Design review of a minibinder against Immunity protein 7

Target, Immunity protein 7 from Actinomadura (possibly a single domain of it): MQSESIPVLTADGVRGTWTVSASEVGPPWLLTLRAEDGREWNSEADDLFSAFQEIRRHTDAEGIRLCVNGARRDAHPSGMSRDMGGGRMLYVLPPRRGLKMLLSLFKRPTRRNMIYIFDPTSCESVVPVGEQIRYFDDWVGSDD

Starting binder, 85 residues: DEEEFLKEYKELMKKIKEKFPGYDIDFVDLIFSKLVKKIKNKKEFIELLRELLESKKEEDFENFLFKLSEKFPSFRKFFEKFFNQ

Predicted starting complex, target first:
């Protein structure tokens, strides 16, 4: 298990620093979120991104925002990243405007940066799991 | 059958990644994994992936994308919506 501090914003607007602990290998991938007051959430899944979403479904219900890249509306791992590294490295979906050719979307860029699931991000950029999923579905154009 | 399809899909995409280093196949997989859920004829899709692995030319990835848009509505909708203004 490896532990990291993450920034959190509670429903009443109080900022905190909580701890995520993740298994180093999987599957199963194990994830624990521990609040400053000692509350814990635990999950296990086929990858850490999915395990994080399972915890987030519970914290979403309480209005708690986990202000890290894994909760960004526009961040998702590839299937290969899920299989090889548990989904720790995420793509940011590019805006659809300004992209003129499909091949430029798929060609290997010299500067396409992947971001780490538990690195801090602004609390304004994070959304509930349902919104994260809906944003991706809309971006791709699938009519789930 | 769905588990068998996904297992073979993952295996083939890993091989495609090795064959086409000029493409970000991990990012392709991010998109494709969502689009393949709507495909009725999953065997035809697998056959196209195998055909791509047997190709001898880099531009065959572009031809593969064109074939996907012709054969599968989910891919056609993505390509059309992607370019529509």
């Amino acid at each position: 298990m490896q532990s990291e501090s993450i920034p959190v914003l509670t429903a009443d607007g109080v900022r905190g620093t909580w701890t995520v602990s993740a298994s180093e290998v999987g599957p199963p991938w194990l994830l624990t979120l521990r609040a400053e007051d000692g509350r814990e959430w635990n999950s296990e899944a086929d990858d850490l991104f999915s395990a994080f979403q399972e915890i987030r479904r519970h914290t979403d219900a309480e209005g708690i925002r986990l202000c890290v890249n894994g909760a960004r509306r526009d961040a998702h791992p590839s299937g290969m990243s899920r299989d090889m590294g548990g989904g720790r490295m995420l793509y940011v979906l590019p805006p659809r405007r300004g992209l003129k050719m499909l091949l430029s979307l798929f060609k290997r860029p010299t500067r396409r940066n992947m971001i780490y699931i538990f690195d801090p991000t602004s609390c304004e950029s994070v959304v509930p799991v349902g919104e994260q999923i809906r944003y991706f579905d809309d971006w791709v154009g699938s009519d789930d | 059958d769905e588990e068998e399809f996904l297992k073979e899909y993952k295996e083939l995409m890993k091989k495609i990644k090795e064959k086409f280093p000029g493409y970000d196949i991990d990012f392709v997989d991010l998109i494709f994994s969502k689009l393949v859920k709507k495909i009725k004829n999953k065997k035809e899709f697998i056959e196209l992936l195998r055909e791509l692995l047997e190709s001898k030319k880099e531009e065959d990835f572009e031809n593969f994308l064109f074939k996907l848009s012709e054969k599968f509505p989910s891919f056609r909708k993505f390509f059309e919506k992607f370019f529509n203004q």

The site had a hydrophobic stretch formed by target L102, L105, F106, F136, W139 and V140, with G79, M80, Y91 and several charged residues nearby. The binder met it mainly through helix 2, the preceding loop and helix 5. All structures and outcomes here were computed, and no affinity was measured. Each mutant was made from, and compared with, the incumbent, the best design up to that point.

L30→Y/F83→W scored far below the incumbent. Binder L30, in helix 2, had packed against target S78, Y91 and F136, and F83, in helix 5, against target L102. The mutant could not be placed confidently on the target. Both replacements were bulkier, so crowding was plausible, but neither could be blamed alone.

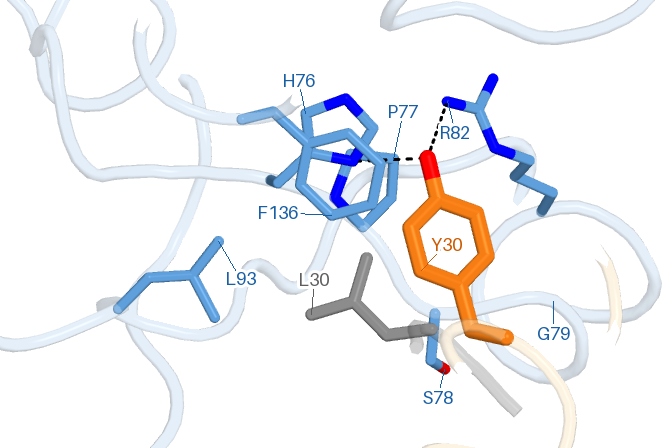
L30→Y near target S78, L93 and F136, with the old side chain in gray, the new one in orange and target residues in blue. These views use one predicted model apiece and draw its polar contacts as dashes; the text follows the consensus of the predictions, so the two can differ.

K81→R/F83→L left predicted affinity about the same and was not kept. In helix 5, the arginine still lay against target G141 but lost the lysine's backbone hydrogen bond to target R96, whose like charge stayed close. L83 no longer reached target L102, suggesting that this contact was dispensable, unless the arginine compensated.

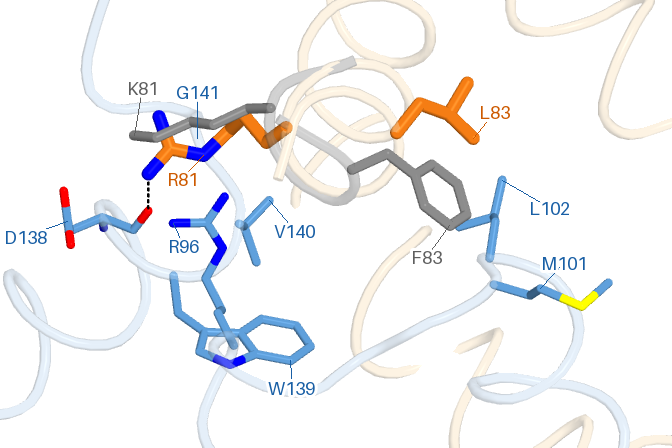
K81→R/F83→L with target R96, L102 and G141.

With L65→Y/F79→L, computed binding went down sharply. Binder L65, in helix 4, had rested on target F106, and F79, in helix 5, on target L102. No reliable complex emerged. Enlarging one hydrophobic side chain while shrinking the other may have spoiled the fit to this patch, or the binder's own packing.

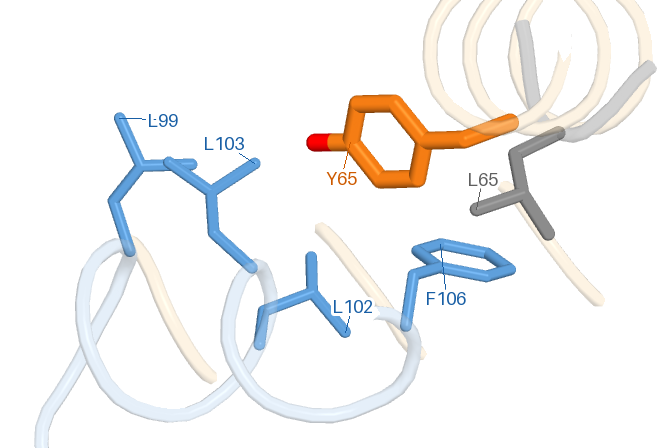
L65→Y with target L102, L103 and F106.

M13→V/K38→R ranked lower. Binder M13, in helix 1, had only grazed target M80, and valine lost that touch. K38, in helix 2, had formed a salt bridge with target D144, whereas arginine merely brushed target S142. Contacts with target R108 and R112 also dropped away. Keeping the charge had not kept the salt bridge, though either mutation could have caused the decline.

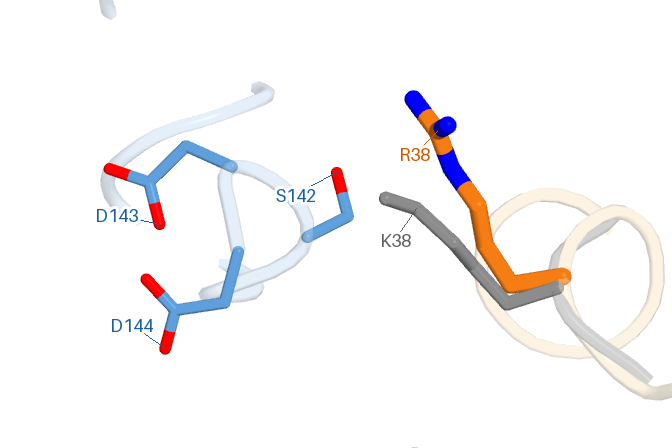
K38→R with target S142, D143 and D144.

Predicted affinity decreased steeply with D29→S. This helix 2 aspartate had hydrogen-bonded to the backbone of target G79 and M80, and without it the binder had no dependable placement. Serine is shorter and uncharged, and probably could not replace a carboxylate accepting bonds from backbone amides.

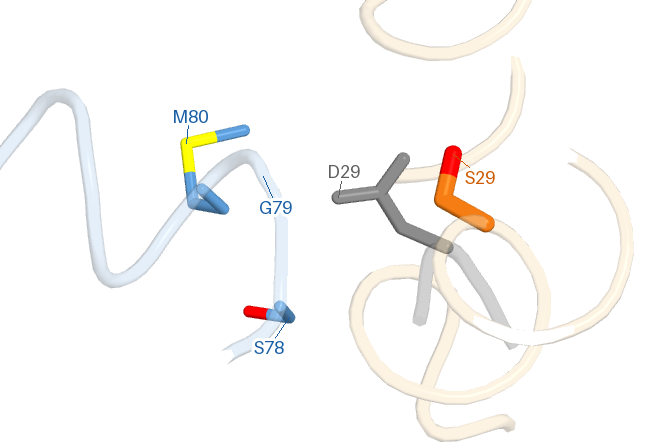
D29→S with target S78, G79 and M80.

Y23→H/I25→L scored level with the incumbent and was set aside. Histidine, in the binder's loop, packed on target F106 and K107 as tyrosine had, while position 25 in helix 2 still only skimmed target M80. The backbone hydrogen bonds from binder residues 21 to 23 to target R108 disappeared, so they appeared to matter little.

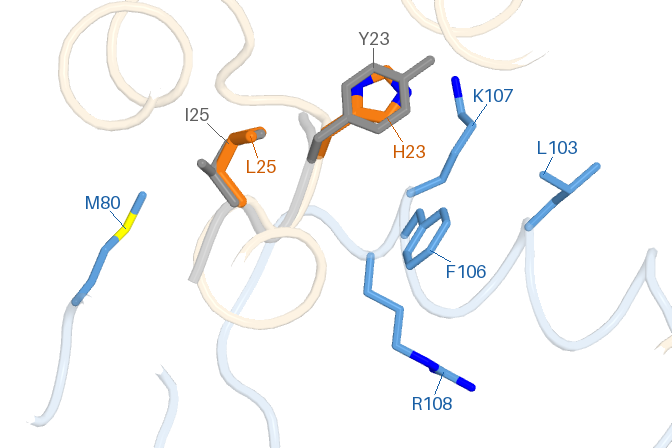
Y23→H/I25→L with target M80, F106, K107 and R108.

Computed binding went down with F27→Y. The helix 2 phenylalanine had packed against target Y91, P94, L105 and R112, with a backbone hydrogen bond to Y91. Of these contacts, tyrosine kept only the packing on Y91, and it added a hydrogen bond to the backbone of target V92. Satisfying the hydroxyl apparently cost more in packing than it returned.

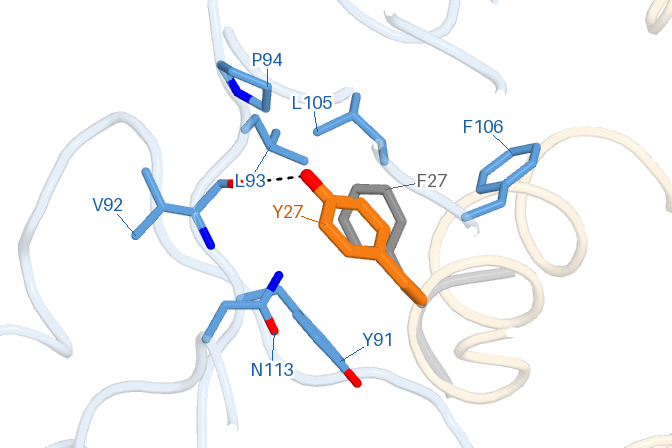
F27→Y with target Y91, V92, P94 and L105.

F27→V/L30→A ranked much lower. These helix 2 side chains had together covered target S78, Y91, L105 and F136, and the mutant gave no trustworthy complex. Shortening both presumably left too little nonpolar surface to fill the site.

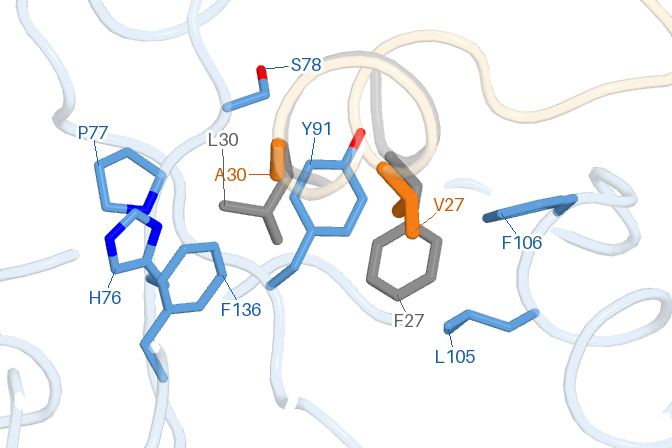
F27→V/L30→A with target Y91, L105 and F136.

K10→T made no appreciable difference to predicted affinity, and the incumbent stayed. Threonine gave up the salt bridge from binder helix 1 to target D83, while binder F27 and L30 picked up packing on target L93 and H76, respectively. The bridge seemed optional, as exposed ion pairs often are.

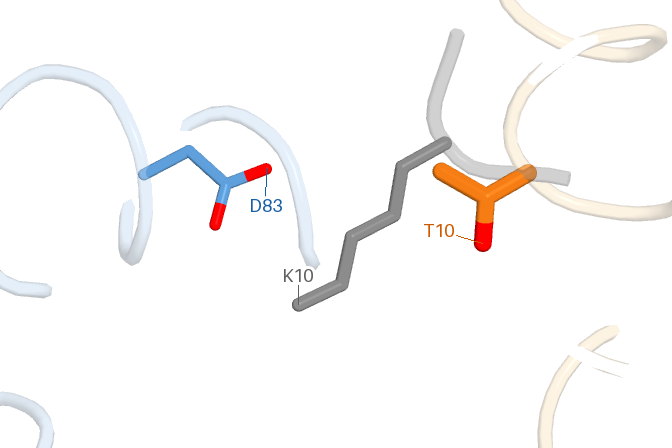
K10→T with target D83.

The I31→E mutant scored far below the incumbent. The helix 2 isoleucine had sat against target F106 and W139, and with glutamate the binding mode became uncertain. The likely cause was the cost of stripping water from a carboxylate to bury it among aromatic rings.

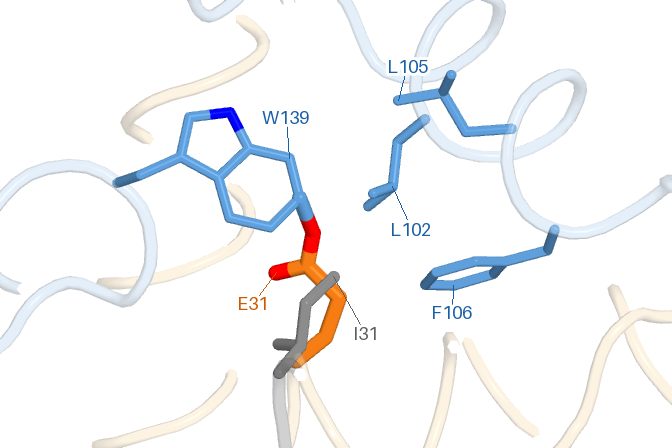
I31→E with target L102, L105, F106 and W139.

Predicted affinity increased with D26→G, which became the incumbent. The aspartate in helix 2 had pressed against target M80 and Y91 without a hydrogen bond or salt bridge, while glycine only lightly touched them and target S78. Binder D29 gained packing on target M80 and L30 on target H76, although the loop's backbone bonds to target R108 were lost. Removing an unpartnered charge may have let the helix settle more comfortably.

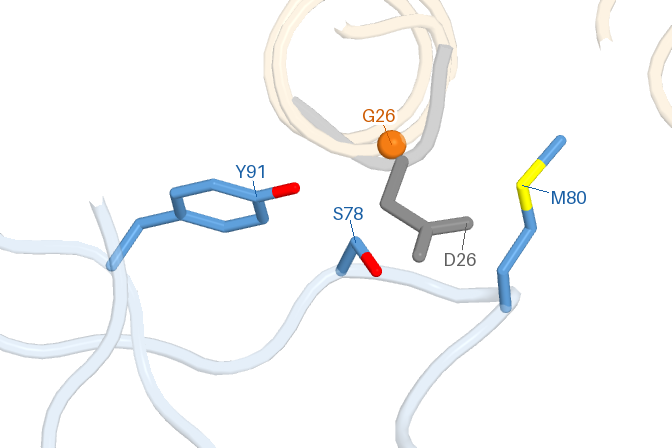
D26→G with target S78, M80 and Y91.

P73→E/K81→R ranked higher and was carried forward with G26. Position 73, in helix 5, had no lasting target contact before or after. R81 remained near target R96 and G141, but now formed a salt bridge and a backbone hydrogen bond with target D138. Those bonds could explain the gain, as could replacing a proline in a helix. The earlier R81 mutant had neither reached D138 nor ranked higher, so arginine alone could not be credited.

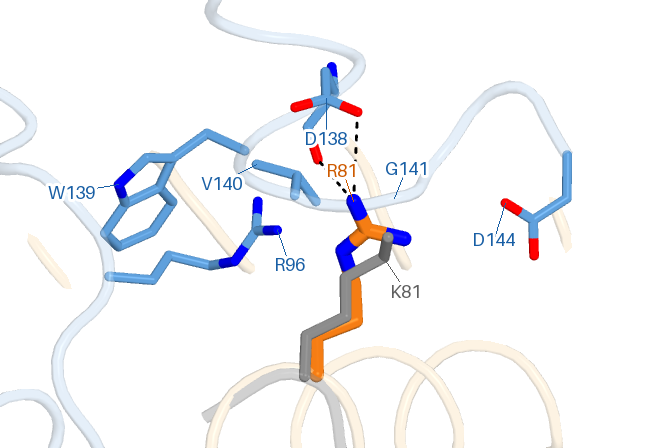
K81→R with target R96, D138 and G141.

G26→Q/F27→N sent computed binding far down. Binder G26 had left room beside target M80 and Y91, and F27 had packed on target Y91, L93, L105 and F106. The mutant found no convincing position on the target. Polar amides probably suited neither the close approach at 26 nor the hydrophobic surroundings of 27.

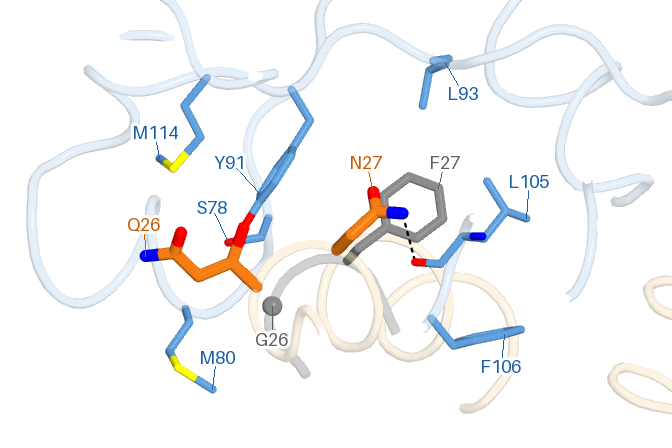
G26→Q/F27→N with target M80, Y91, L93, L105 and F106.

The reversal G26→D scored far below the incumbent. Aspartate again lay against target M80 and Y91 with no polar partner, where glycine had barely made contact. This supported the inference that a carboxylate was unwelcome here, though the contacts did not explain the size of the drop.

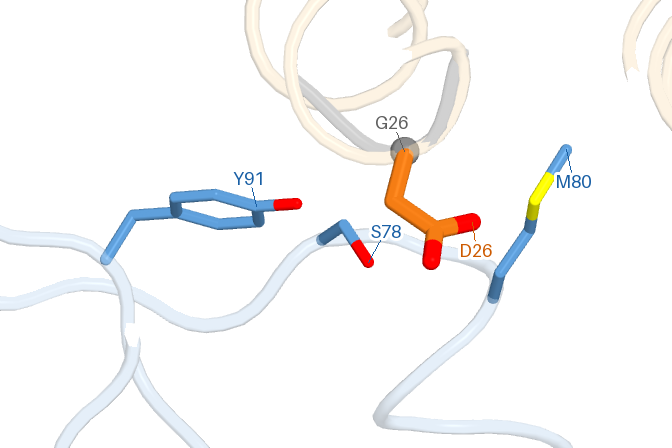
G26→D with target S78, M80 and Y91.

With D24→N/S33→G, predicted affinity increased, and both mutations joined the incumbent. In the binder's loop, asparagine preserved the hydrogen bond to target Y91 and the backbone pairing with target F106, and traded packing on Y91 for packing on target P109. Neither residue at 33, in helix 2, held a contact with the target, but nearby L30 gained target H76 and L93. The charge at 24 thus seemed unnecessary, although the gain could have come from either mutation.

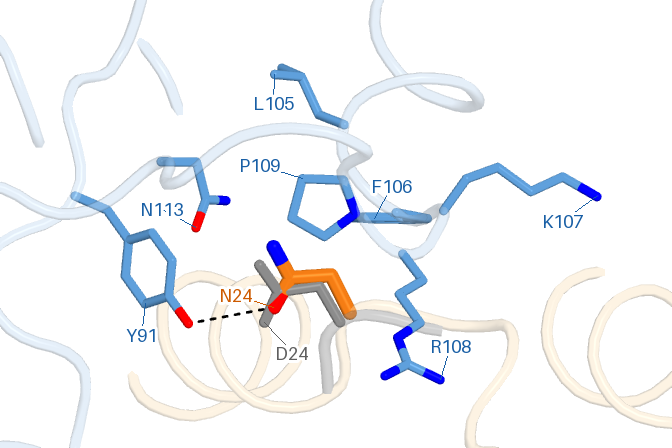
D24→N with target Y91, F106 and P109.

L35→I/F82→L ranked far lower. Position 35, in helix 2, kept its contact with target V140. Binder F82, in helix 5, had spanned target R96, G98, M101, L102 and W139, whereas leucine reached only G98, L99 and L102. The missing ring was the more visible cause, but a beta-branched isoleucine could also have disturbed helix 2.

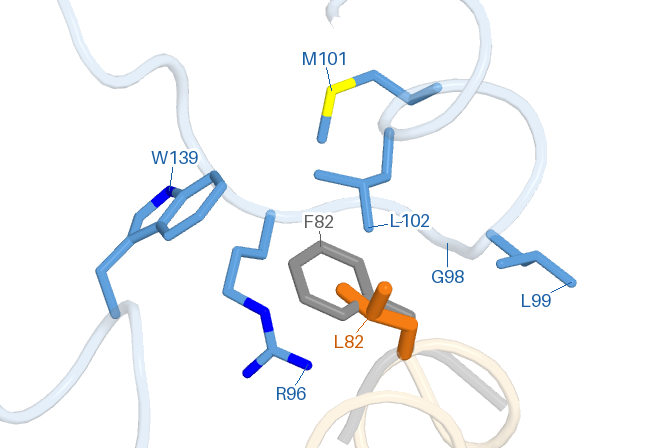
F82→L with target R96, G98, M101, L102 and W139.

Computed binding went down for I31→L/F83→W. Binder L31 retained target W139 and added target F106, while W83 lay on target L99 just as phenylalanine had. The contacts did not account for the decline. Both mutants carrying W83 ranked lower, but each had a second mutation.

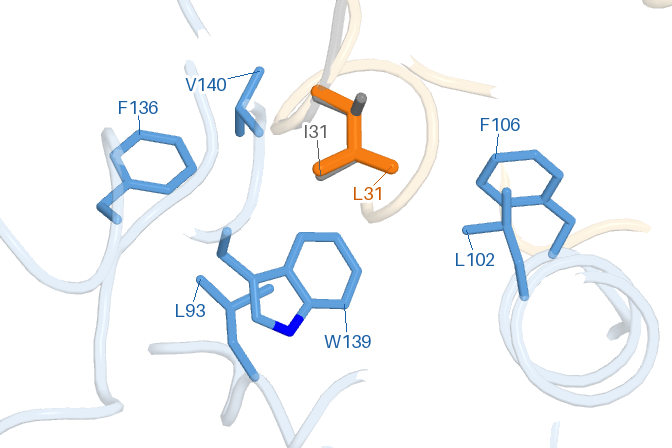
I31→L with target L102, F106 and W139.

The best design overall was the incumbent carrying D24→N/D26→G/S33→G/P73→E/K81→R. It scored far above the starting binder, and its interface was predicted with confidence.

Final binder: DEEEFLKEYKELMKKIKEKFPGYNIGFVDLIFGKLVKKIKNKKEFIELLRELLESKKEEDFENFLFKLSEKFESFRKFFERFFNQ

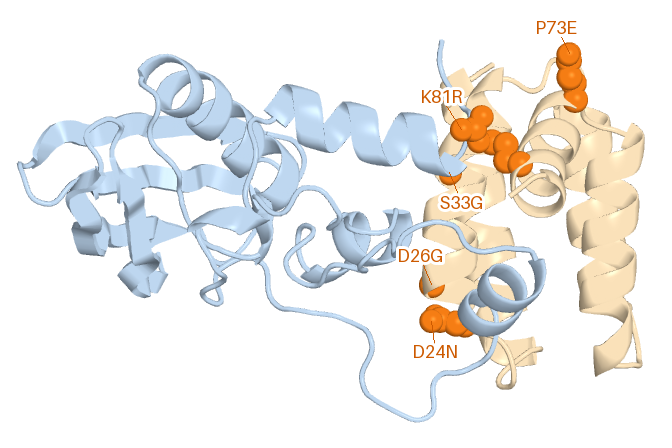
The whole final complex, with the target in pale blue, the binder in pale orange and the side chains that differ from the start as orange spheres.

The predictions favored an interface carried by binder helix 2. That meant phenylalanine at 27 against target Y91, L93, L105 and F106, isoleucine at 31 against target W139, and aspartate at 29 bonded to the backbone of target G79 and M80. Glycine was preferred at 26, beside target M80 and Y91. Each of these choices had support from a single mutation.

On the weaker evidence of paired mutations, the predictions also favored keeping binder L30, L65, F79 and F82 against the target's hydrophobic surface, with asparagine at 24 bonding to target Y91 and arginine at 81 reaching target D138. The salt bridge to target D83 and the backbone bonds to target R108 appeared expendable. The changes to avoid were a carboxylate at binder 26 or 31, a hydroxyl on the ring at 27, serine in place of D29 and, less certainly, resizing the hydrophobic side chains at the center of the interface.